User: How can a small helical binder cover a site where exposed hydrophobic side chains lie among charged ones? The target is a bacterial type II toxin-antitoxin system toxin of the RelE/ParE family, and the binder has 66 residues.

Target: MYQVNFTSNAESDLSRLDPPVAQQVLRKLKWLAENIDAIKPEPLTGQWQGVFKLRVGDYRVLYTYDRTQNKIVVHFVRHRREVYKSK

Starting binder: SGDLSPEQLRTLRRSIRIIRRTARNSGLSGRAADRLRRRGMQRLVAAYFALDDEAPRRAAEEAAQQ

In silico complex, binder last:
């Protein structure tokens, strides 16, 4: 199972989610950490090249990962309409 | 059930704030303070992942006990 780390921004995003959304995000992150070697991560494009998305309802978890260290780093948790906004 | 309660989710928010404040007030270098913060978050998240696994099992164990 991969280790899941959070950036400071991701910690802030997580702490501001409505309780049911926060639980869905944590549950899906656990699934990702258990299964990431068996799936093809879904990449973002444009300004987010090299970053991947995990779909959680109307939210997207923006993450990177390292197969050699078995680590996932969550960078942001954003509503799907806000992923490509510059700010 | 297997879902986190509203209180557990409020505790999550409070715990994140405490972890961040503790690292900020630690007197450690920026790099060492970041390591302290990240380790605290790792432990918090691991505890929440374990709760998601354990809730159905704990309920079954309690029922079997009495």

Advisor: It has to bury nonpolar surface while compensating polar groups for the water they lose. All structures and binding effects discussed here are computed, not measured.

User: Binder Phe49, in helix 2, rests against target Met1, Val4, Leu26, Leu29 and Lys30. Is p.Phe49Ile a predicted gain-of-affinity mutation?

Advisor: No, it reduces predicted affinity, so the starting design remains the incumbent, the best so far. No reliable bound arrangement emerges. Isoleucine may be too small for this broad patch.

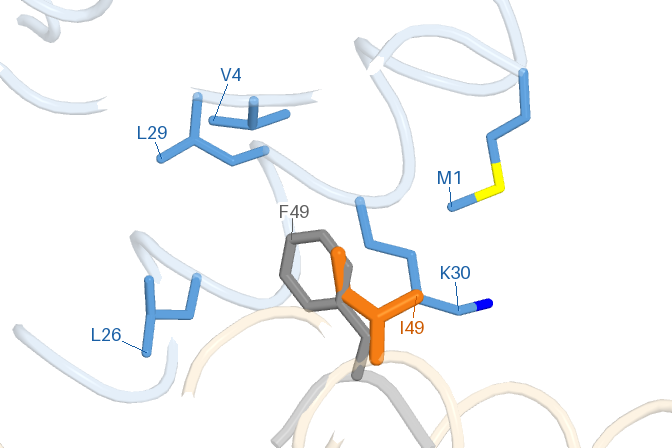
Binder p.Phe49Ile, old side chain gray and new orange, with target Met1, Val4, Leu26, Leu29 and Lys30 in blue. Here and below, any dashes link polar atoms that lie close in one sampled model; the discussion ignores those that don't recur across predictions.

User: True or false: with p.Phe49Trp at that same patch, predicted binding falls short of the incumbent's.

Advisor: False; it is predicted to bind far better and becomes the incumbent. Trp49 touches the same residues and hydrogen-bonds to the backbone of target Leu26. Binder Leu12 and Val45 also settle against Leu26, although the binder's N-terminal loop loses hydrogen bonds to target Gln23. The indole probably helps by combining a wider surface with an NH donor.

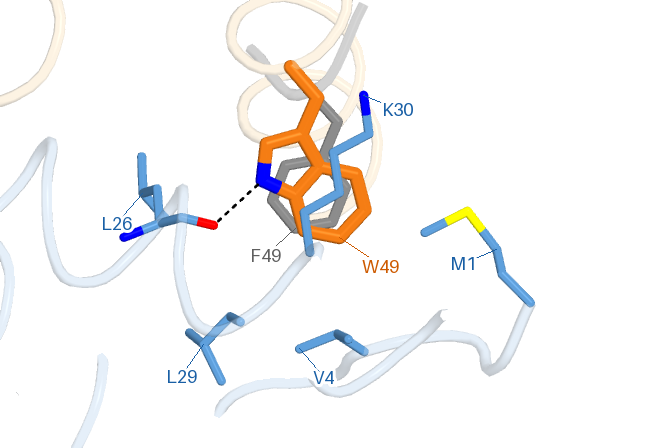
Binder p.Phe49Trp beside target Met1, Val4, Leu26, Leu29 and Lys30.

User: Binder Arg37, in helix 2, salt-bridges target Glu11, touches Ser8 and hydrogen-bonds to the Phe6 backbone. Would p.Arg37Val be worth keeping?

Advisor: No, predicted binding declines sharply. Valine only grazes Glu11, and binder Arg20 loses its hydrogen bonds to target Ser8. Arginine's reach and charge seem to support a wider polar network.

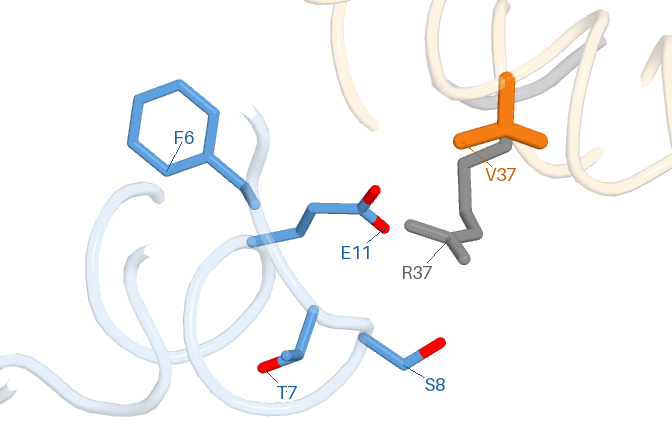
Binder p.Arg37Val beside target Phe6, Thr7, Ser8 and Glu11.

User: Binder Ile16, in helix 1, lies against target Glu11, Leu14 and Ser15. Is p.Ile16Trp deleterious?

Advisor: Yes, predicted binding suffers greatly, and the binder cannot be placed with confidence. The space against this target helix is probably too tight for an indole.

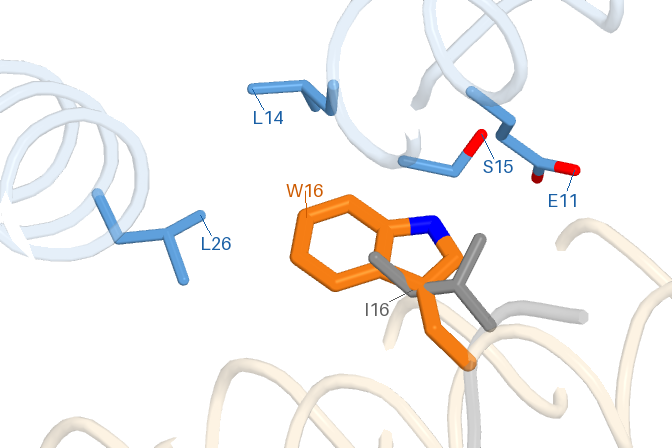
Binder p.Ile16Trp beside target Glu11, Leu14, Ser15 and Leu26.

User: Binder Trp49 covers the patch around target Leu26 and bonds to its backbone. Does p.Trp49Tyr raise predicted affinity?

Advisor: No, computed affinity drops steeply, with no dependable picture of the complex. Aromaticity alone appears insufficient: tyrosine has a smaller ring and holds its donor in a different place.

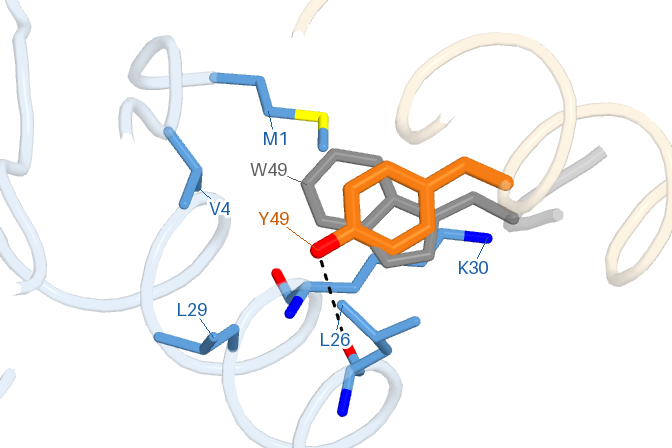
Binder p.Trp49Tyr beside target Met1, Val4, Leu26, Leu29 and Lys30.

User: Binder Asp52, in helix 2, leans on target Arg27 and forms a salt bridge with it. True or false: p.Asp52Glu weakens predicted binding.

Advisor: False; it is expected to bind about as well, and the incumbent stays. Glu52 keeps the bridge and adds a hydrogen bond to target Gln23, perhaps offset by the cost of ordering a longer side chain.

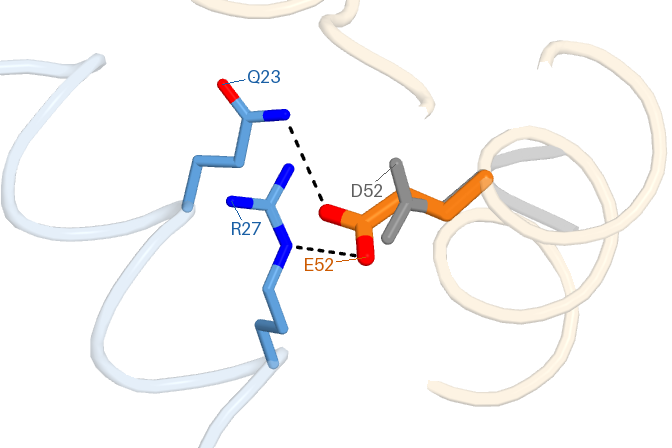
Binder p.Asp52Glu beside target Gln23 and Arg27.

User: Binder Arg20, in helix 1, hydrogen-bonds to target Ser8, touches Ser12 and pairs with Glu11. If p.Arg20Asn were adopted, would it be worth keeping?

Advisor: No, modelled binding declines. Asparagine retains only a glancing contact with Glu11. Short and neutral, it presumably cannot span the serine and the glutamate as arginine does.

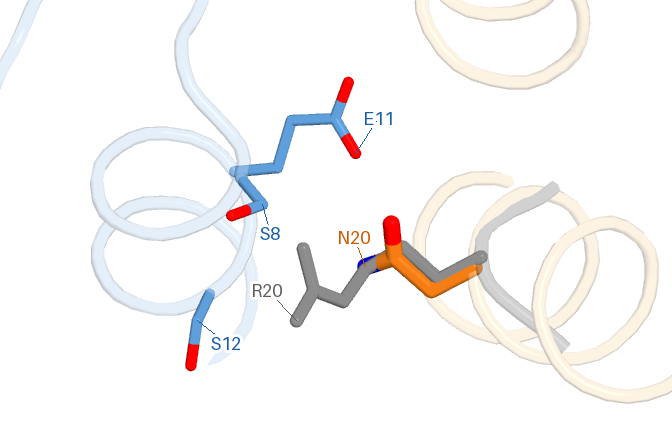
Binder p.Arg20Asn beside target Ser8, Glu11 and Ser12.

User: Binder Asp52 still pairs with target Arg27. Is p.Asp52Leu deleterious?

Advisor: No, it is predicted to be advantageous, and this design becomes the incumbent. Leucine trades the salt bridge for packing against target Gln23, Leu26 and Arg27. The binder's N-terminal loop regains its hydrogen bonds to Gln23, while binder Leu12 slips from Leu26. The likely lesson is that long polar side chains offer carbon stems for hydrophobic packing.

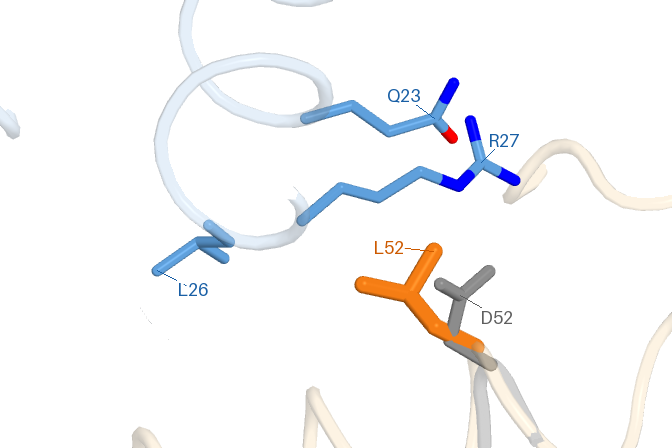
Binder p.Asp52Leu beside target Gln23, Leu26 and Arg27.

User: Binder Leu12, in helix 1, now only brushes target Ala22 and Leu26. Is p.Leu12Phe a predicted gain-of-affinity mutation?

Advisor: Yes, computed affinity improves, and the mutation is carried forward. Phe12 sits against Leu26, apparently closing a gap. Nearby, binder Arg13 meets target Pro19, and binder Arg17 replaces Arg13 in bonding to the target's Ser15 backbone.

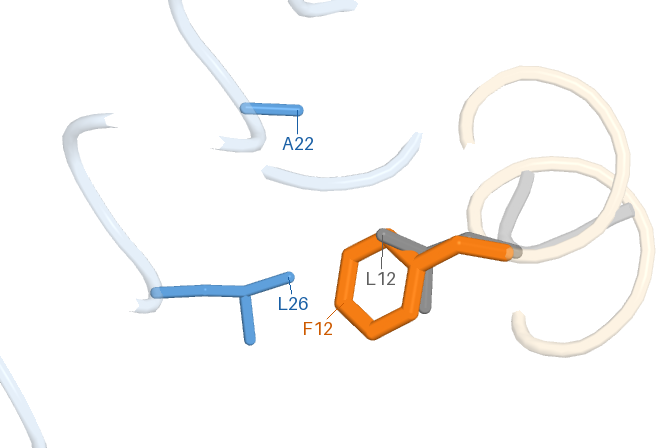
Binder p.Leu12Phe beside target Ala22 and Leu26.

User: True or false: with p.Phe12Val replacing that ring against target Leu26, the design is predicted to bind less well than the incumbent.

Advisor: True, predicted binding is much weaker. Valine scarcely reaches Leu26, binder Val45 loses that contact too, and the shifts at binder Arg13 and Arg17 reverse. Together, the variants suggest that reach matters here.

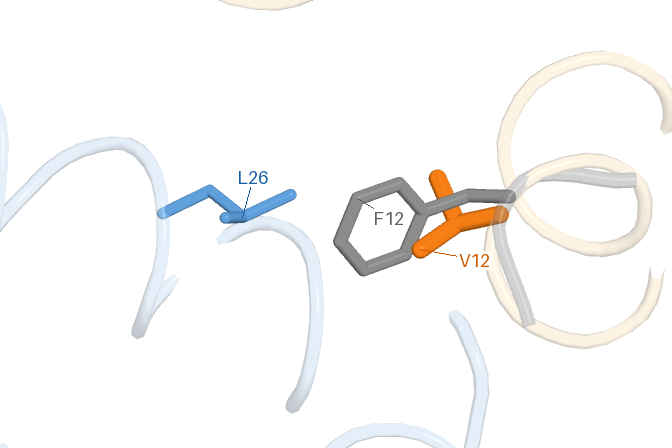
Binder p.Phe12Val beside target Leu26.

User: Binder Leu9, in helix 1, contacts target Pro19 and Gln23. Would p.Leu9Met be worth adopting?

Advisor: Not especially; predicted binding barely changes, so leucine stays. Methionine additionally reaches target Ala22, but binder Trp49 loses its packing against target Leu26, and binder Asp3 its hydrogen bond to Gln23. The gains and losses may cancel.

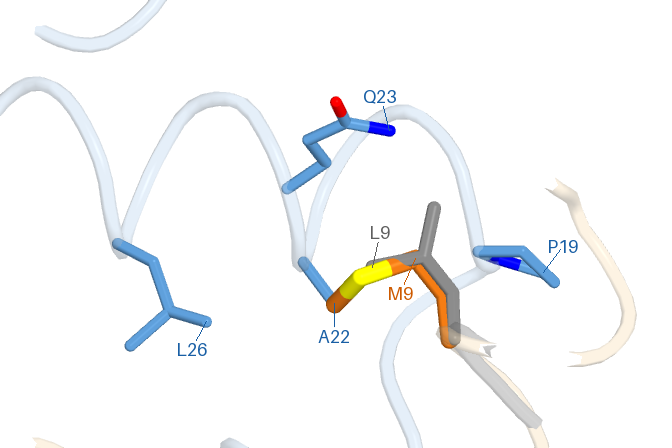
Binder p.Leu9Met beside target Pro19, Ala22, Gln23 and Leu26.

User: Binder Tyr48, in helix 2, also rests on target Leu26. Is p.Tyr48Ile deleterious?

Advisor: Yes, it is deleterious to modelled binding. Isoleucine hardly meets Leu26, and neighbouring binder Trp49 stops packing there as well. The tyrosine ring plausibly helps enclose that leucine.

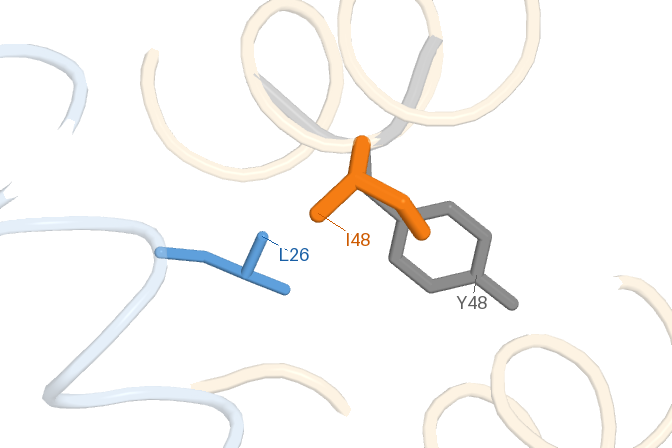
Binder p.Tyr48Ile beside target Leu26.

User: Binder Gln42, in helix 2, touches Gln3 and hydrogen-bonds to Asn5 on a target strand. Does p.Gln42Leu increase predicted affinity?

Advisor: No, computed affinity is essentially unchanged, and glutamine stays. Leucine keeps the Gln3 contact without the hydrogen bond, which may be worth little where water competes for it.

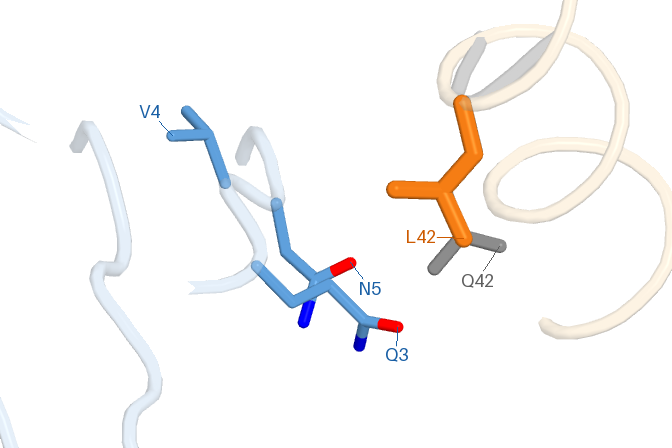
Binder p.Gln42Leu beside target Gln3, Val4 and Asn5.

User: Binder Pro56, in helix 2, has no persistent contact with the target. True or false: p.Pro56Glu leaves predicted binding below the incumbent's.

Advisor: False; this design is predicted to bind better and takes over as incumbent. Glu56 forms a salt bridge with target Arg27, while binder Tyr48 loses its packing against target Leu26. The benefit could come from the bridge or from removing proline, which lacks the backbone NH that helices use for hydrogen bonding.

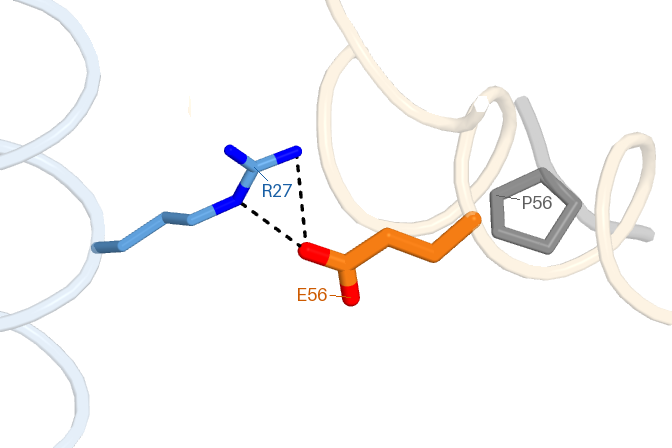
Binder p.Pro56Glu beside target Arg27.

User: Binder Arg37 still engages target Glu11 and the Phe6 backbone. Would p.Arg37Tyr be worth keeping?

Advisor: No, expected binding falls a long way. Tyrosine merely skims both residues, and binder Ile16 and Arg17 lose contacts with target Ser15. As with valine, the missing charged, hydrogen-bonding guanidinium group is the likely cause.

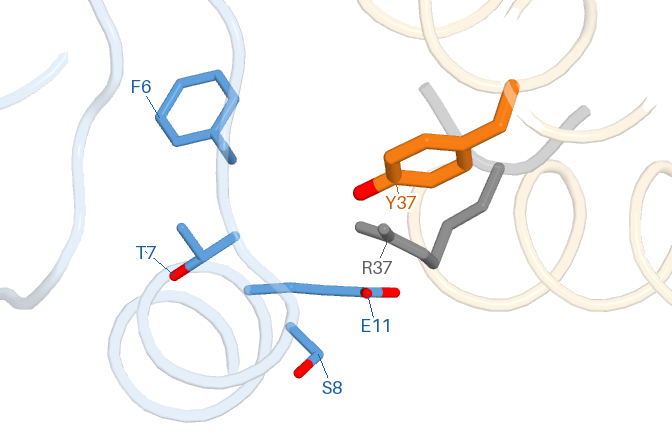
Binder p.Arg37Tyr beside target Phe6, Thr7, Ser8 and Glu11.

User: Binder Ile16 remains against target Glu11, Leu14 and Ser15. Is p.Ile16Lys deleterious?

Advisor: Yes, severely so in the prediction, which yields no trustworthy binding geometry. Despite the nearby glutamate, burying a charge beside Leu14 is probably costly. Taken with tryptophan, this suggests a need for a compact, nonpolar residue.

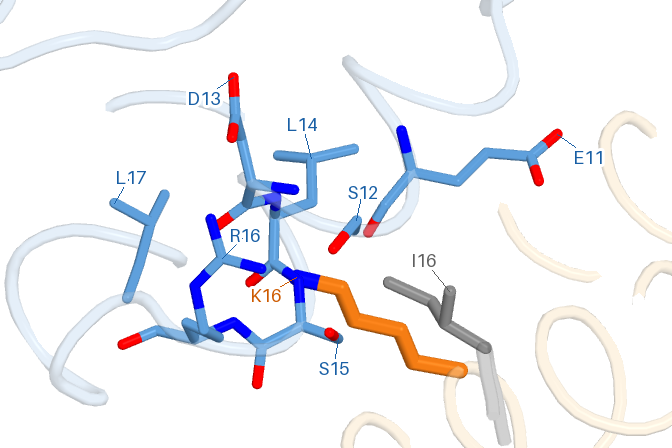
Binder p.Ile16Lys, laid onto the earlier design's pose, beside target residues Glu11 through Leu17.

User: Binder Glu56 pairs with target Arg27. Is p.Glu56Ala a predicted gain-of-affinity mutation?

Advisor: No, modelled affinity is about the same, so the incumbent keeps glutamate. Alanine makes no lasting target contact. Since the bridge appears dispensable, the earlier gain more likely reflects replacing proline with a residue that suits a helix.

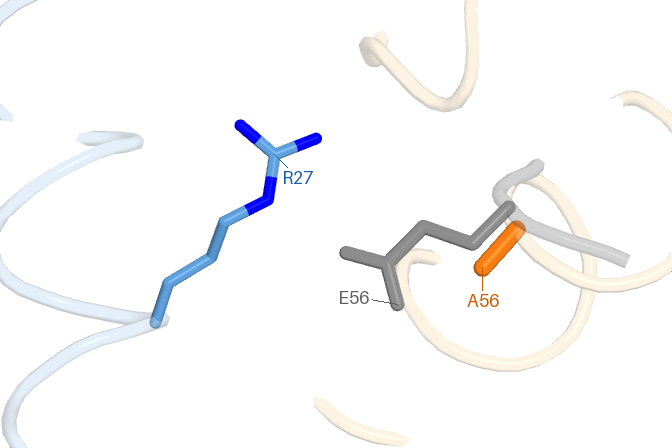
Binder p.Glu56Ala beside target Arg27.

User: Which design comes out best overall?

Advisor: The one carrying p.Leu12Phe + p.Phe49Trp + p.Asp52Leu + p.Pro56Glu. It is predicted to bind far better than the starting design, and its interface is modelled with confidence.

Final binder: SGDLSPEQLRTFRRSIRIIRRTARNSGLSGRAADRLRRRGMQRLVAAYWALLDEAERRAAEEAAQQ

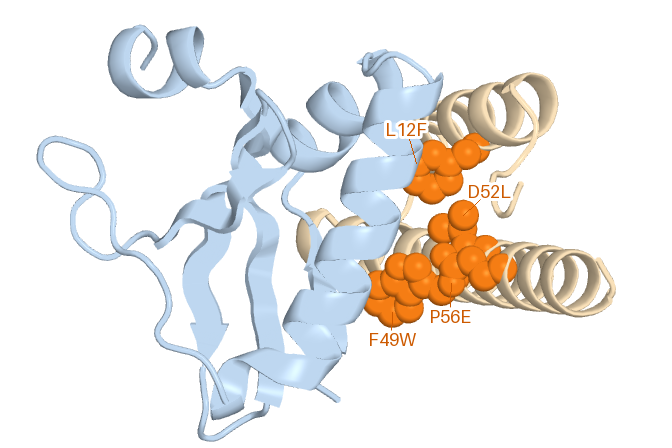
The whole final complex, with the target pale blue, the binder pale orange and side chains that differ from the start as orange spheres.

User: What does this target want from a binder?

Advisor: The predictions favor generous hydrophobic cover around target Leu26. On the binder, that means tryptophan at 49 for breadth and a hydrogen bond to the target backbone, phenylalanine at 12 for reach, and leucine at 52 against the stems of target Gln23 and Arg27. Tyrosine is preferred to isoleucine at 48, although its contact does not persist in the final design.

Around target Glu11, they favor binder arginines at 20 and 37, combining salt bridges with hydrogen bonds to the target backbone, and a compact isoleucine at 16. Binder positions 9 and 42 tolerate the alternatives tried, and 56 accepts glutamate or alanine.

They disfavor smaller side chains at 12 and 49, great bulk or positive charge at 16, loss of either arginine, and proline at 56.